Substitutions in a Minibinder Against a NYN Domain Protein

The binder covered a mixed surface on a NYN domain-containing protein from Noccaea caerulescens. On one side, short strands presented aromatic and aliphatic side chains. On the other, helices offered a hydrophobic patch bordered by acidic and basic residues. All structures and changes in binding described here were computed, and none was measured.

Target sequence: MDSDSDSDNLYQLSDTRVFWDVEDFPVPEDRELKMFYDKVERALKMEGYDGELSIYAYGLEKTPQERVEFHEAEIWFVPETGEKSARLNQILLDMIDFARRHPNYQKKNLLLALKDIPEETTELVSVMQGLIKKGYEVFLAVPDDLPESDLPPSTTATLVWRWKSLFDGDVPLDAGSDSDEDEGSSQKIN

Starting binder, 64 residues: RRAEEIEDLIERYWRARREIARSLSPAELRELFDSDSSEIDDLLRAMDADYEIVERFRRRRRRR

A model of the two together, with the target as the first chain:
Amino acid sequence: MDSDSDSDNLYQLSDTRVFWDVEDFPVPEDRELKMFYDKVERALKMEGYDGELSIYAYGLEKTPQERVEFHEAEIWFVPETGEKSARLNQILLDMIDFARRHPNYQKKNLLLALKDIPEETTELVSVMQGLIKKGYEVFLAVPDDLPESDLPPSTTATLVWRWKSLFDGDVPLDAGSDSDEDEGSSQKIN
Amino acid sequence: RRAEEIEDLIERYWRARREIARSLSPAELRELFDSDSSEIDDLLRAMDADYEIVERFRRRRRRR
């Protein structure tokens, strides 16, 4: 694993999968689902992650028309995953499958847009830390109003976006605190 | 028809994965992740029946 031209090839070969709990992180009121795929792709490319992007969405039951809207937005809605704890367990299985499928000659990135269950014994953080130890990139979306003191450490997530910034294809928090400028641009008030 | 066959494969694919996810606790999933045992590979192989077809379908949609 060289750190020269092979690093560029690694980014070109590295696939990113988004695991999105749409109940935890709803589409912002003034944004459209159909733009999300291209915006996430832009955000990743700006950080040097040029591989294939796939977005899996998890949530409560959707009508057939709602599922078609995800499909047309290039987002795969995972059917019938149920309530939050069942959704989280499905996400954990899908994360592990994505990471371990095929030998580790290809870098894989996992972007989590979901919230843990604070008072349950979930193993999400342990899996995130284990993925980082194994050399995967783990990215995280956090609520727009999460205090900076509550941001996860780099041992849990190597890049972190505010939800609205990710949805707008903007930079992660580690790329600069000035990513908060989207507050003025996204609302266009004051 | 081919469209109906693809839909059936996709439904079977997610049903199998959903059944596995509902049969394991979060701690059991973490233990599978931490192990380099053949059990995780056997589990993944059991989910592989339609995986390649579903992934090819997903990728073709992206390129359309």

The binder had three helices. The first ran from the target's Trp76 toward Asn89, the second lay against the target's Glu123 and Val127, and the third returned past the target's Arg100 and Arg101 to Trp76. Each candidate was built on and compared with the current lead, initially the starting design. All substitutions were in the binder.

The first candidate, I10R/R30V/D48S, was predicted to be harmful. In helix 2, Val30 still touched the target's Glu123 but lost the arginine's salt bridge to it and its packing on Ser126 and Val127. In helix 3, Ser48 traded a salt bridge with the target's Arg101 for a hydrogen bond. Position 10 stayed against the target's Trp76. Losing two charge pairs was a plausible cause, though no substitution was isolated.

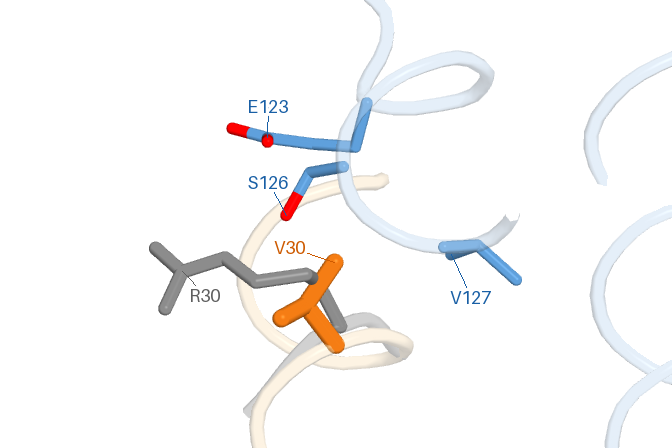
R30V beside target Glu123, Ser126 and Val127, with the old side chain gray, the new one orange and the target's residues blue. Throughout, dashed lines are the polar contacts of just the one model drawn; the text follows the consensus of the predictions, so the two can differ.

Y51E was also predicted to be harmful. The helix 3 tyrosine had packed on the target's Arg101. Glutamate kept that contact and added a salt bridge, but it also sat near the target's Asp97. Repulsion between the two acids, or the loss of a nonpolar ring, may have outweighed the new pairing.

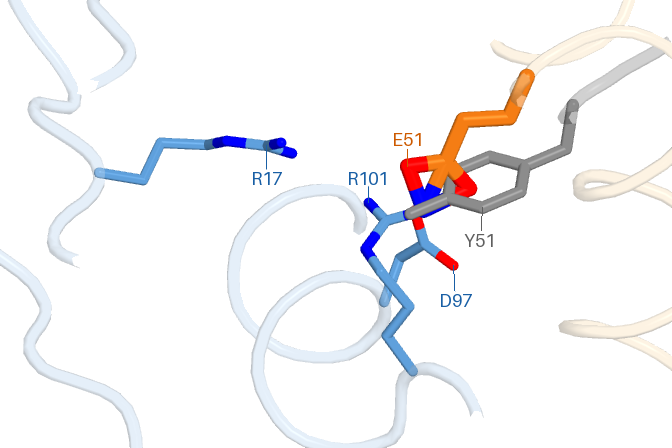
Y51E with target Arg17, Asp97 and Arg101.

For A27G/S35I/E55D, the prediction was severely harmful, and the binder could no longer be placed reliably. Ala27 had only grazed the target's Glu123, the loop residue Ser35 had made a backbone hydrogen bond with the target's Arg100, and Glu55 had engaged the target's Arg17 and Tyr56. Glycine can loosen a helix and isoleucine can restrict a loop, but the cause could not be assigned.

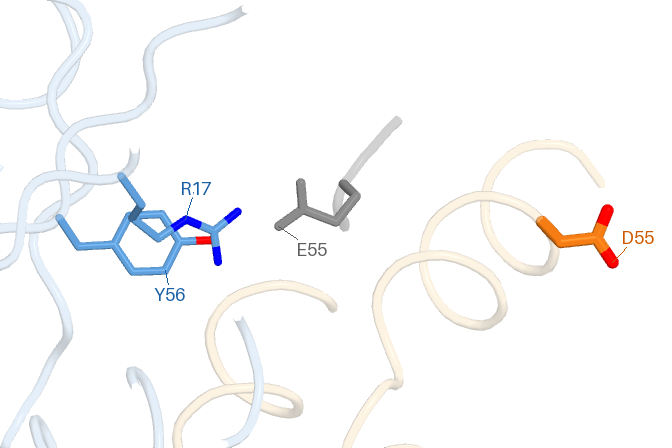
E55D, laid onto the earlier design's pose, with target Arg17 and Tyr56.

A21Y alone was predicted to be very harmful, leaving the binding mode uncertain. Ala21, late in helix 1, had nestled against the target's Gln90 and Leu93 while its backbone hydrogen-bonded to Asn89. So close an approach probably left no room for an aromatic ring.

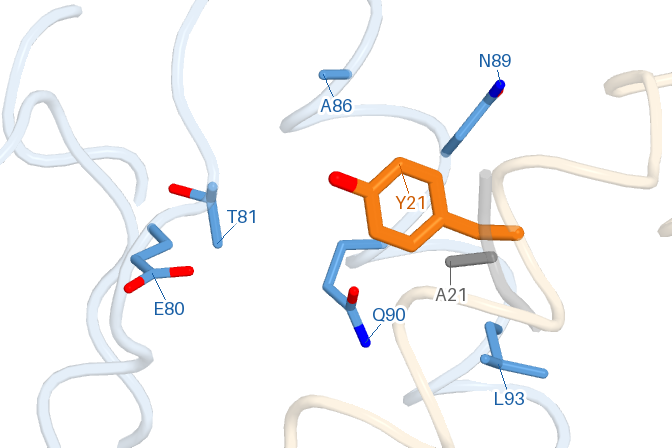
A21Y among target Glu80, Thr81, Ala86, Asn89, Gln90 and Leu93.

I10R/V54I/E55D was predicted to be helpful and became the current lead. Where Ile10 had packed on the target's Trp76, the longer arginine reached His71, packing on it and forming a hydrogen bond. Ile54 kept the valine's contact with Trp76 using one more carbon. The shorter Asp55 gave up the target's Arg17 and Tyr56 and merely brushed Trp76. Elsewhere, the binder's Glu11 gained a salt bridge to the target's Arg67, while binder Arg18 and Arg30 lost theirs. Both I10R and E55D had appeared in unsuccessful combinations, so the gain could be credited only to the set.

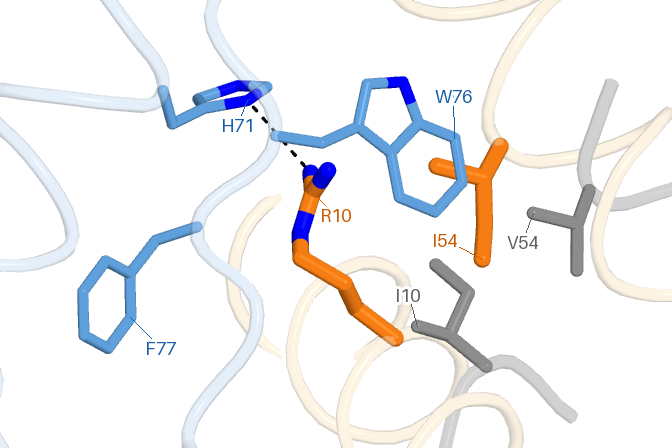
I10R and V54I with target His71, Trp76 and Phe77.

R10E/W14E/R58M was predicted to be strongly harmful and yielded no dependable complex. In the lead, Trp14 of helix 1 lay across the target's Tyr56, Trp76, Val78, Pro79 and Asp94. Arg10 held the target's His71, and Arg58 of helix 3 contacted the target's Glu74 and Trp76. Putting a charge in place of the large ring on a mostly hydrophobic patch was the likeliest problem, although all three changes could have contributed.

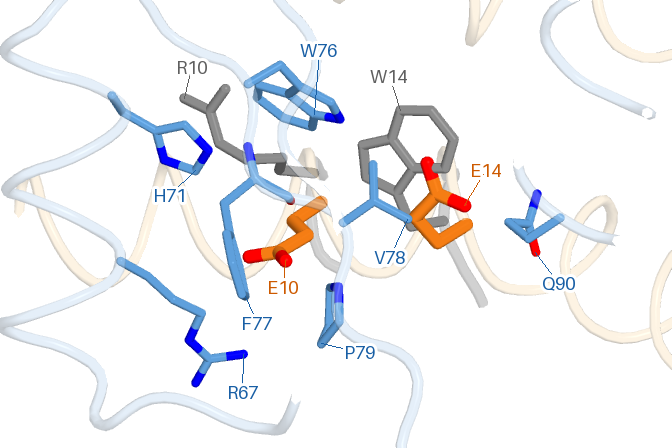
W14E and R10E with target Arg67, His71, Trp76, Phe77, Val78, Pro79 and Gln90.

The single substitution P26I was predicted to be very harmful, and the model could not settle on a placement. Pro26 had packed on the target's Asn89 and Glu123 at the start of helix 2. Proline is compact and suits the first turn of a helix, so it may have helped shape this corner of the binder.

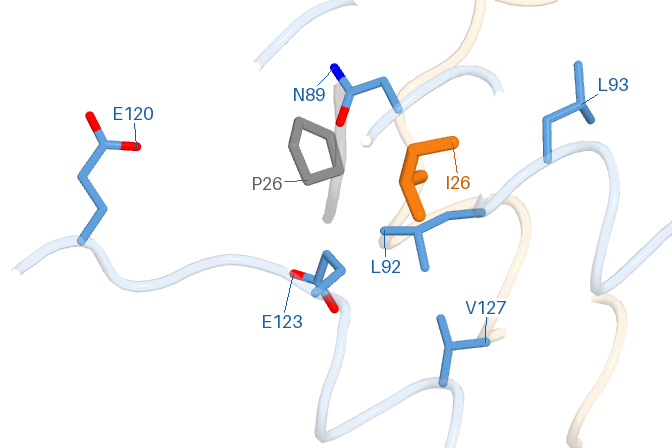
P26I with target Asn89, Leu92, Leu93, Glu120, Glu123 and Val127.

R18K/P26E/R58K was likewise predicted to be highly harmful, with no trustworthy orientation. Binder Arg18 and Arg58 had hydrogen-bonded to the target's backbone at Pro79 and Glu74, respectively. Lysine preserves the charge but lacks arginine's flat, multiple-donor tip. Glu26 both removed the proline and would have brought an acid near the target's Glu123. Any of these effects might have mattered.

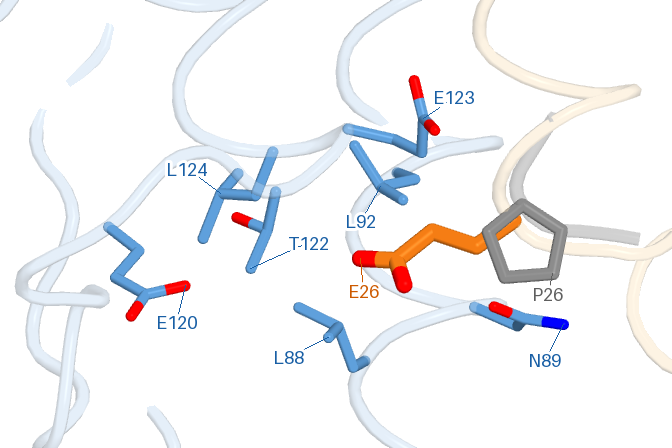
P26E with target Leu88, Asn89, Leu92, Glu120, Thr122, Glu123 and Leu124.

Tested alone, R30V was predicted to be very harmful. The lead's Arg30 packed on the target's Glu123 and Ser126 and hydrogen-bonded to the serine, whereas valine reached only Glu123. The lead had no salt bridge here, which suggested that reach and hydrogen bonding mattered. Valine's poor fit to helices may have added to the cost.

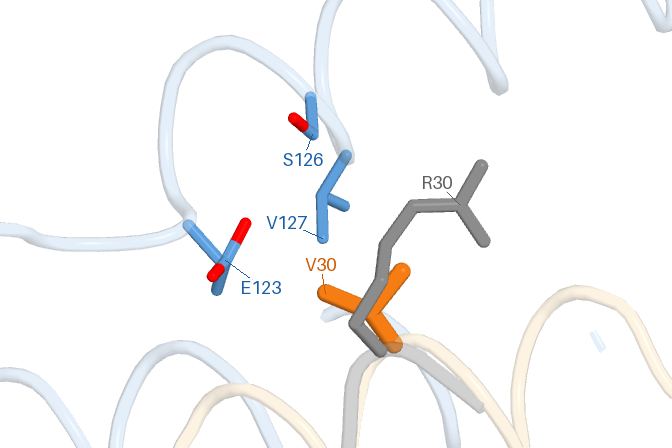
R30V with target Glu123, Ser126 and Val127.

A strongly harmful effect was also predicted for Y13V. The helix 1 tyrosine had packed on the target's Trp76, while valine made no lasting contact. Binder Arg10 lost its packing on the target's His71, and binder Arg18 exchanged its hydrogen bond to the target's Pro79 for a salt bridge with Glu80. The ring apparently helped seat the whole helix.

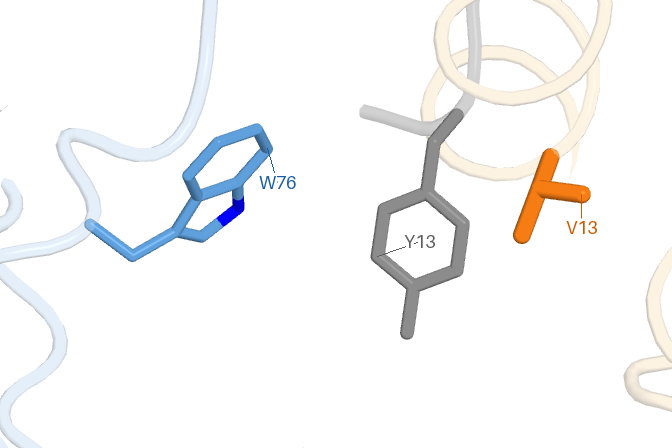
Y13V with target Trp76.

Y51L was predicted to be helpful and was carried forward. In the lead, Tyr51 now packed on the target's Trp76 and hydrogen-bonded to the target's Arg17. Leucine gave up the hydrogen bond but kept the packing. Together with the glutamate result, this suggested a preference for a nonpolar side chain, with leucine perhaps fitting more easily than tyrosine.

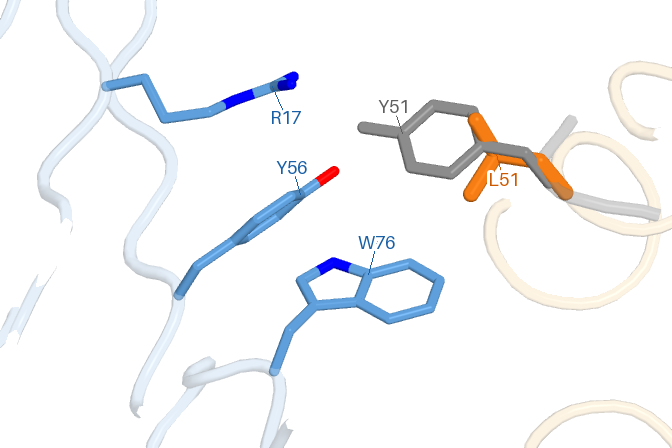
Y51L with target Arg17, Tyr56 and Trp76.

P26I/M47L/R58M was predicted to be harmful. This time Ile26 packed on the target's Glu123 as proline had, so isoleucine was not simply excluded from the site. Met58 lost the arginine's salt bridge with the target's Glu74 and its packing on Trp76, resting on His71 instead. Position 47 had no stable target contact before or after. The missing salt bridge and the loss of proline were both plausible causes.

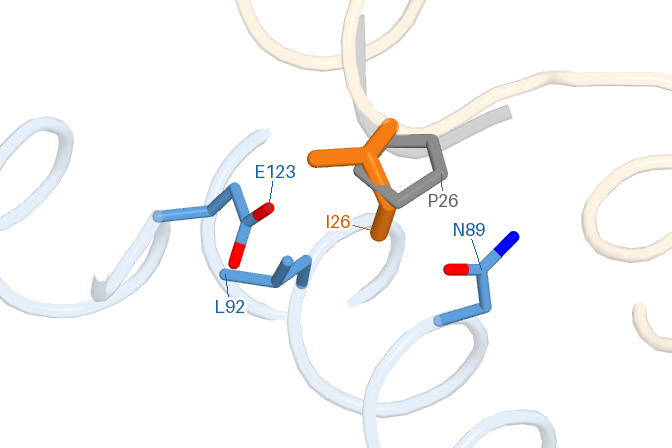
P26I with target Asn89, Leu92 and Glu123.

R1S/D8R/M47L was predicted to be helpful and became the current lead. None of these positions, at the N terminus, in helix 1 and in helix 3, touched the target consistently before or after, and binder Leu29 even lost its packing on the target's Ile96. The contacts did not explain the gain, which may have arisen within the binder's own fold.

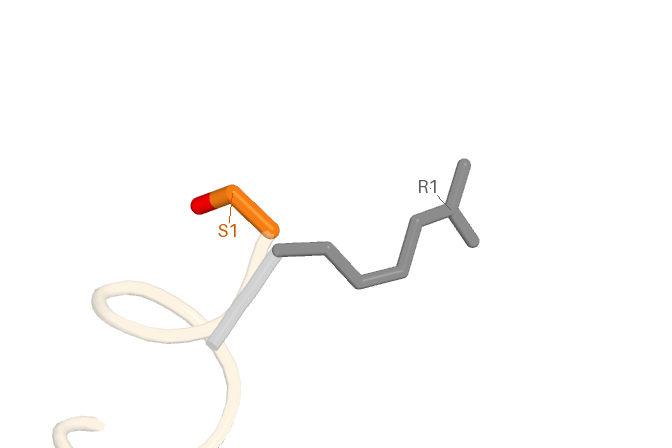
R1S, with no target residue close enough to be drawn.

For R30V/D34Q/D48S, the predicted effect was severely harmful. Val30 again lost the target's Ser126, and Ser48 scarcely reached the target's Asp97 and Arg101, abandoning the salt bridge. Position 34 in helix 2 remained without a regular contact. Since R30V had been costly alone, it may have accounted for much of the loss.

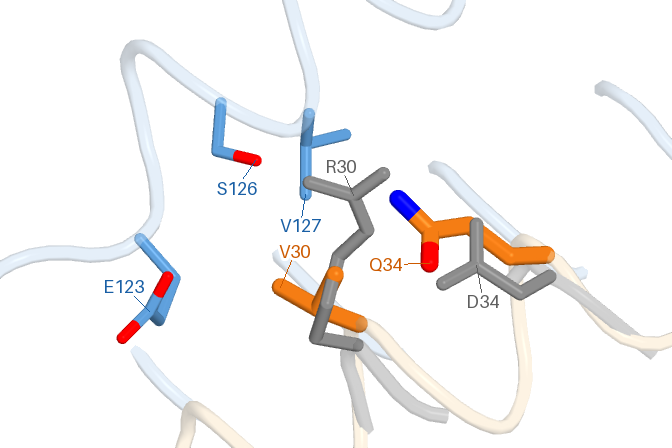
R30V and D34Q with target Glu123, Ser126 and Val127.

A3R/I40L/D48S was predicted to be very harmful too. Position 3 stayed clear of the target, and Leu40 in helix 3 packed on the target's Leu93, which isoleucine had only skimmed. However, Ser48 reduced the salt bridge with the target's Arg101 to a hydrogen bond, and binder Leu29 and Leu32 lost their packing on the target's Leu92 and Ile96, respectively. Leu40 may have displaced its neighbours. D48S fared poorly in every combination but was never tested alone.

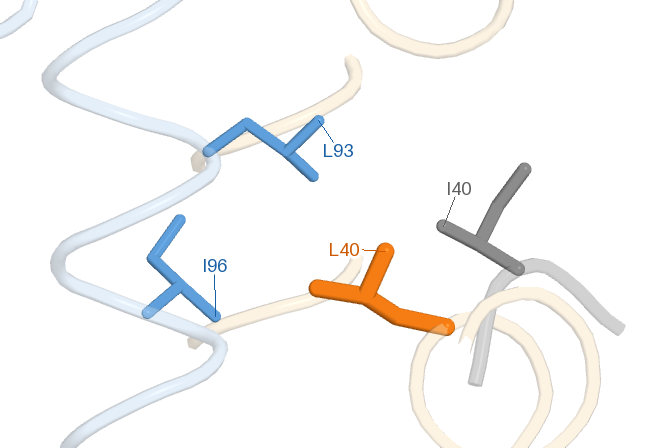
I40L with target Leu93 and Ile96.

The best design overall was therefore the lead produced by R1S/D8R/M47L. It carried R1S/D8R/I10R/M47L/Y51L/V54I/E55D, had a confidently modelled interface, and was predicted to bind far better than the starting design.

Final binder: SRAEEIERLRERYWRARREIARSLSPAELRELFDSDSSEIDDLLRALDADLEIIDRFRRRRRRR

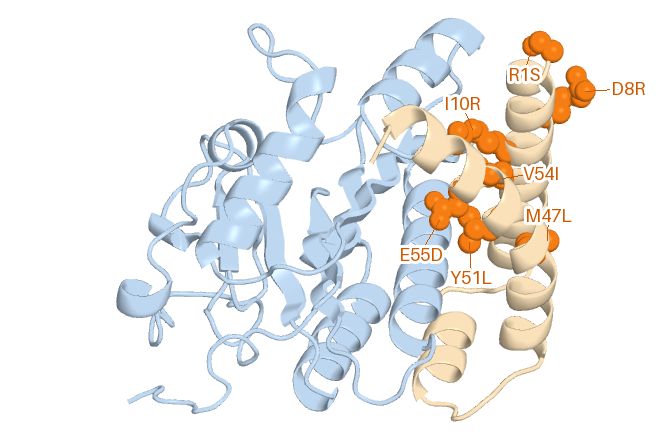
The whole final complex, with the target pale blue, the binder pale orange and the side chains that differ from the start as orange spheres.

The predictions favored a binder that covered two hydrophobic regions of this target. Around the target's Trp76, they favored aromatic residues at binder positions 13 and 14 and aliphatic ones at 51 and 54, although only positions 13 and 51 were tested singly. On the helical side, the small Ala21 allowed a close approach to the target's Asn89, Gln90 and Leu93, and proline was preferred at position 26. Binder Leu29, Leu32, Phe33 and Leu44, which were never varied, covered the patch that included the target's Leu93, Ile96 and Val127.

Around these regions, the predictions favored polar side chains with suitable reach and charge. The clearest case was binder Arg30 against the target's Glu123 and Ser126. Less direct evidence supported binder Asp48 opposite the target's Arg101, Arg58 opposite Glu74, and Arg10 against His71. The final model also paired binder Arg17 with the target's Asp94 and Asp97, binder Asp41 with the target's Arg100, and binder Glu7 and Glu11 with the target's Arg67. The changes to avoid were bulk at position 21, replacement of Pro26, valine at 13 or 30, and an acid at 51 or, probably, at 14.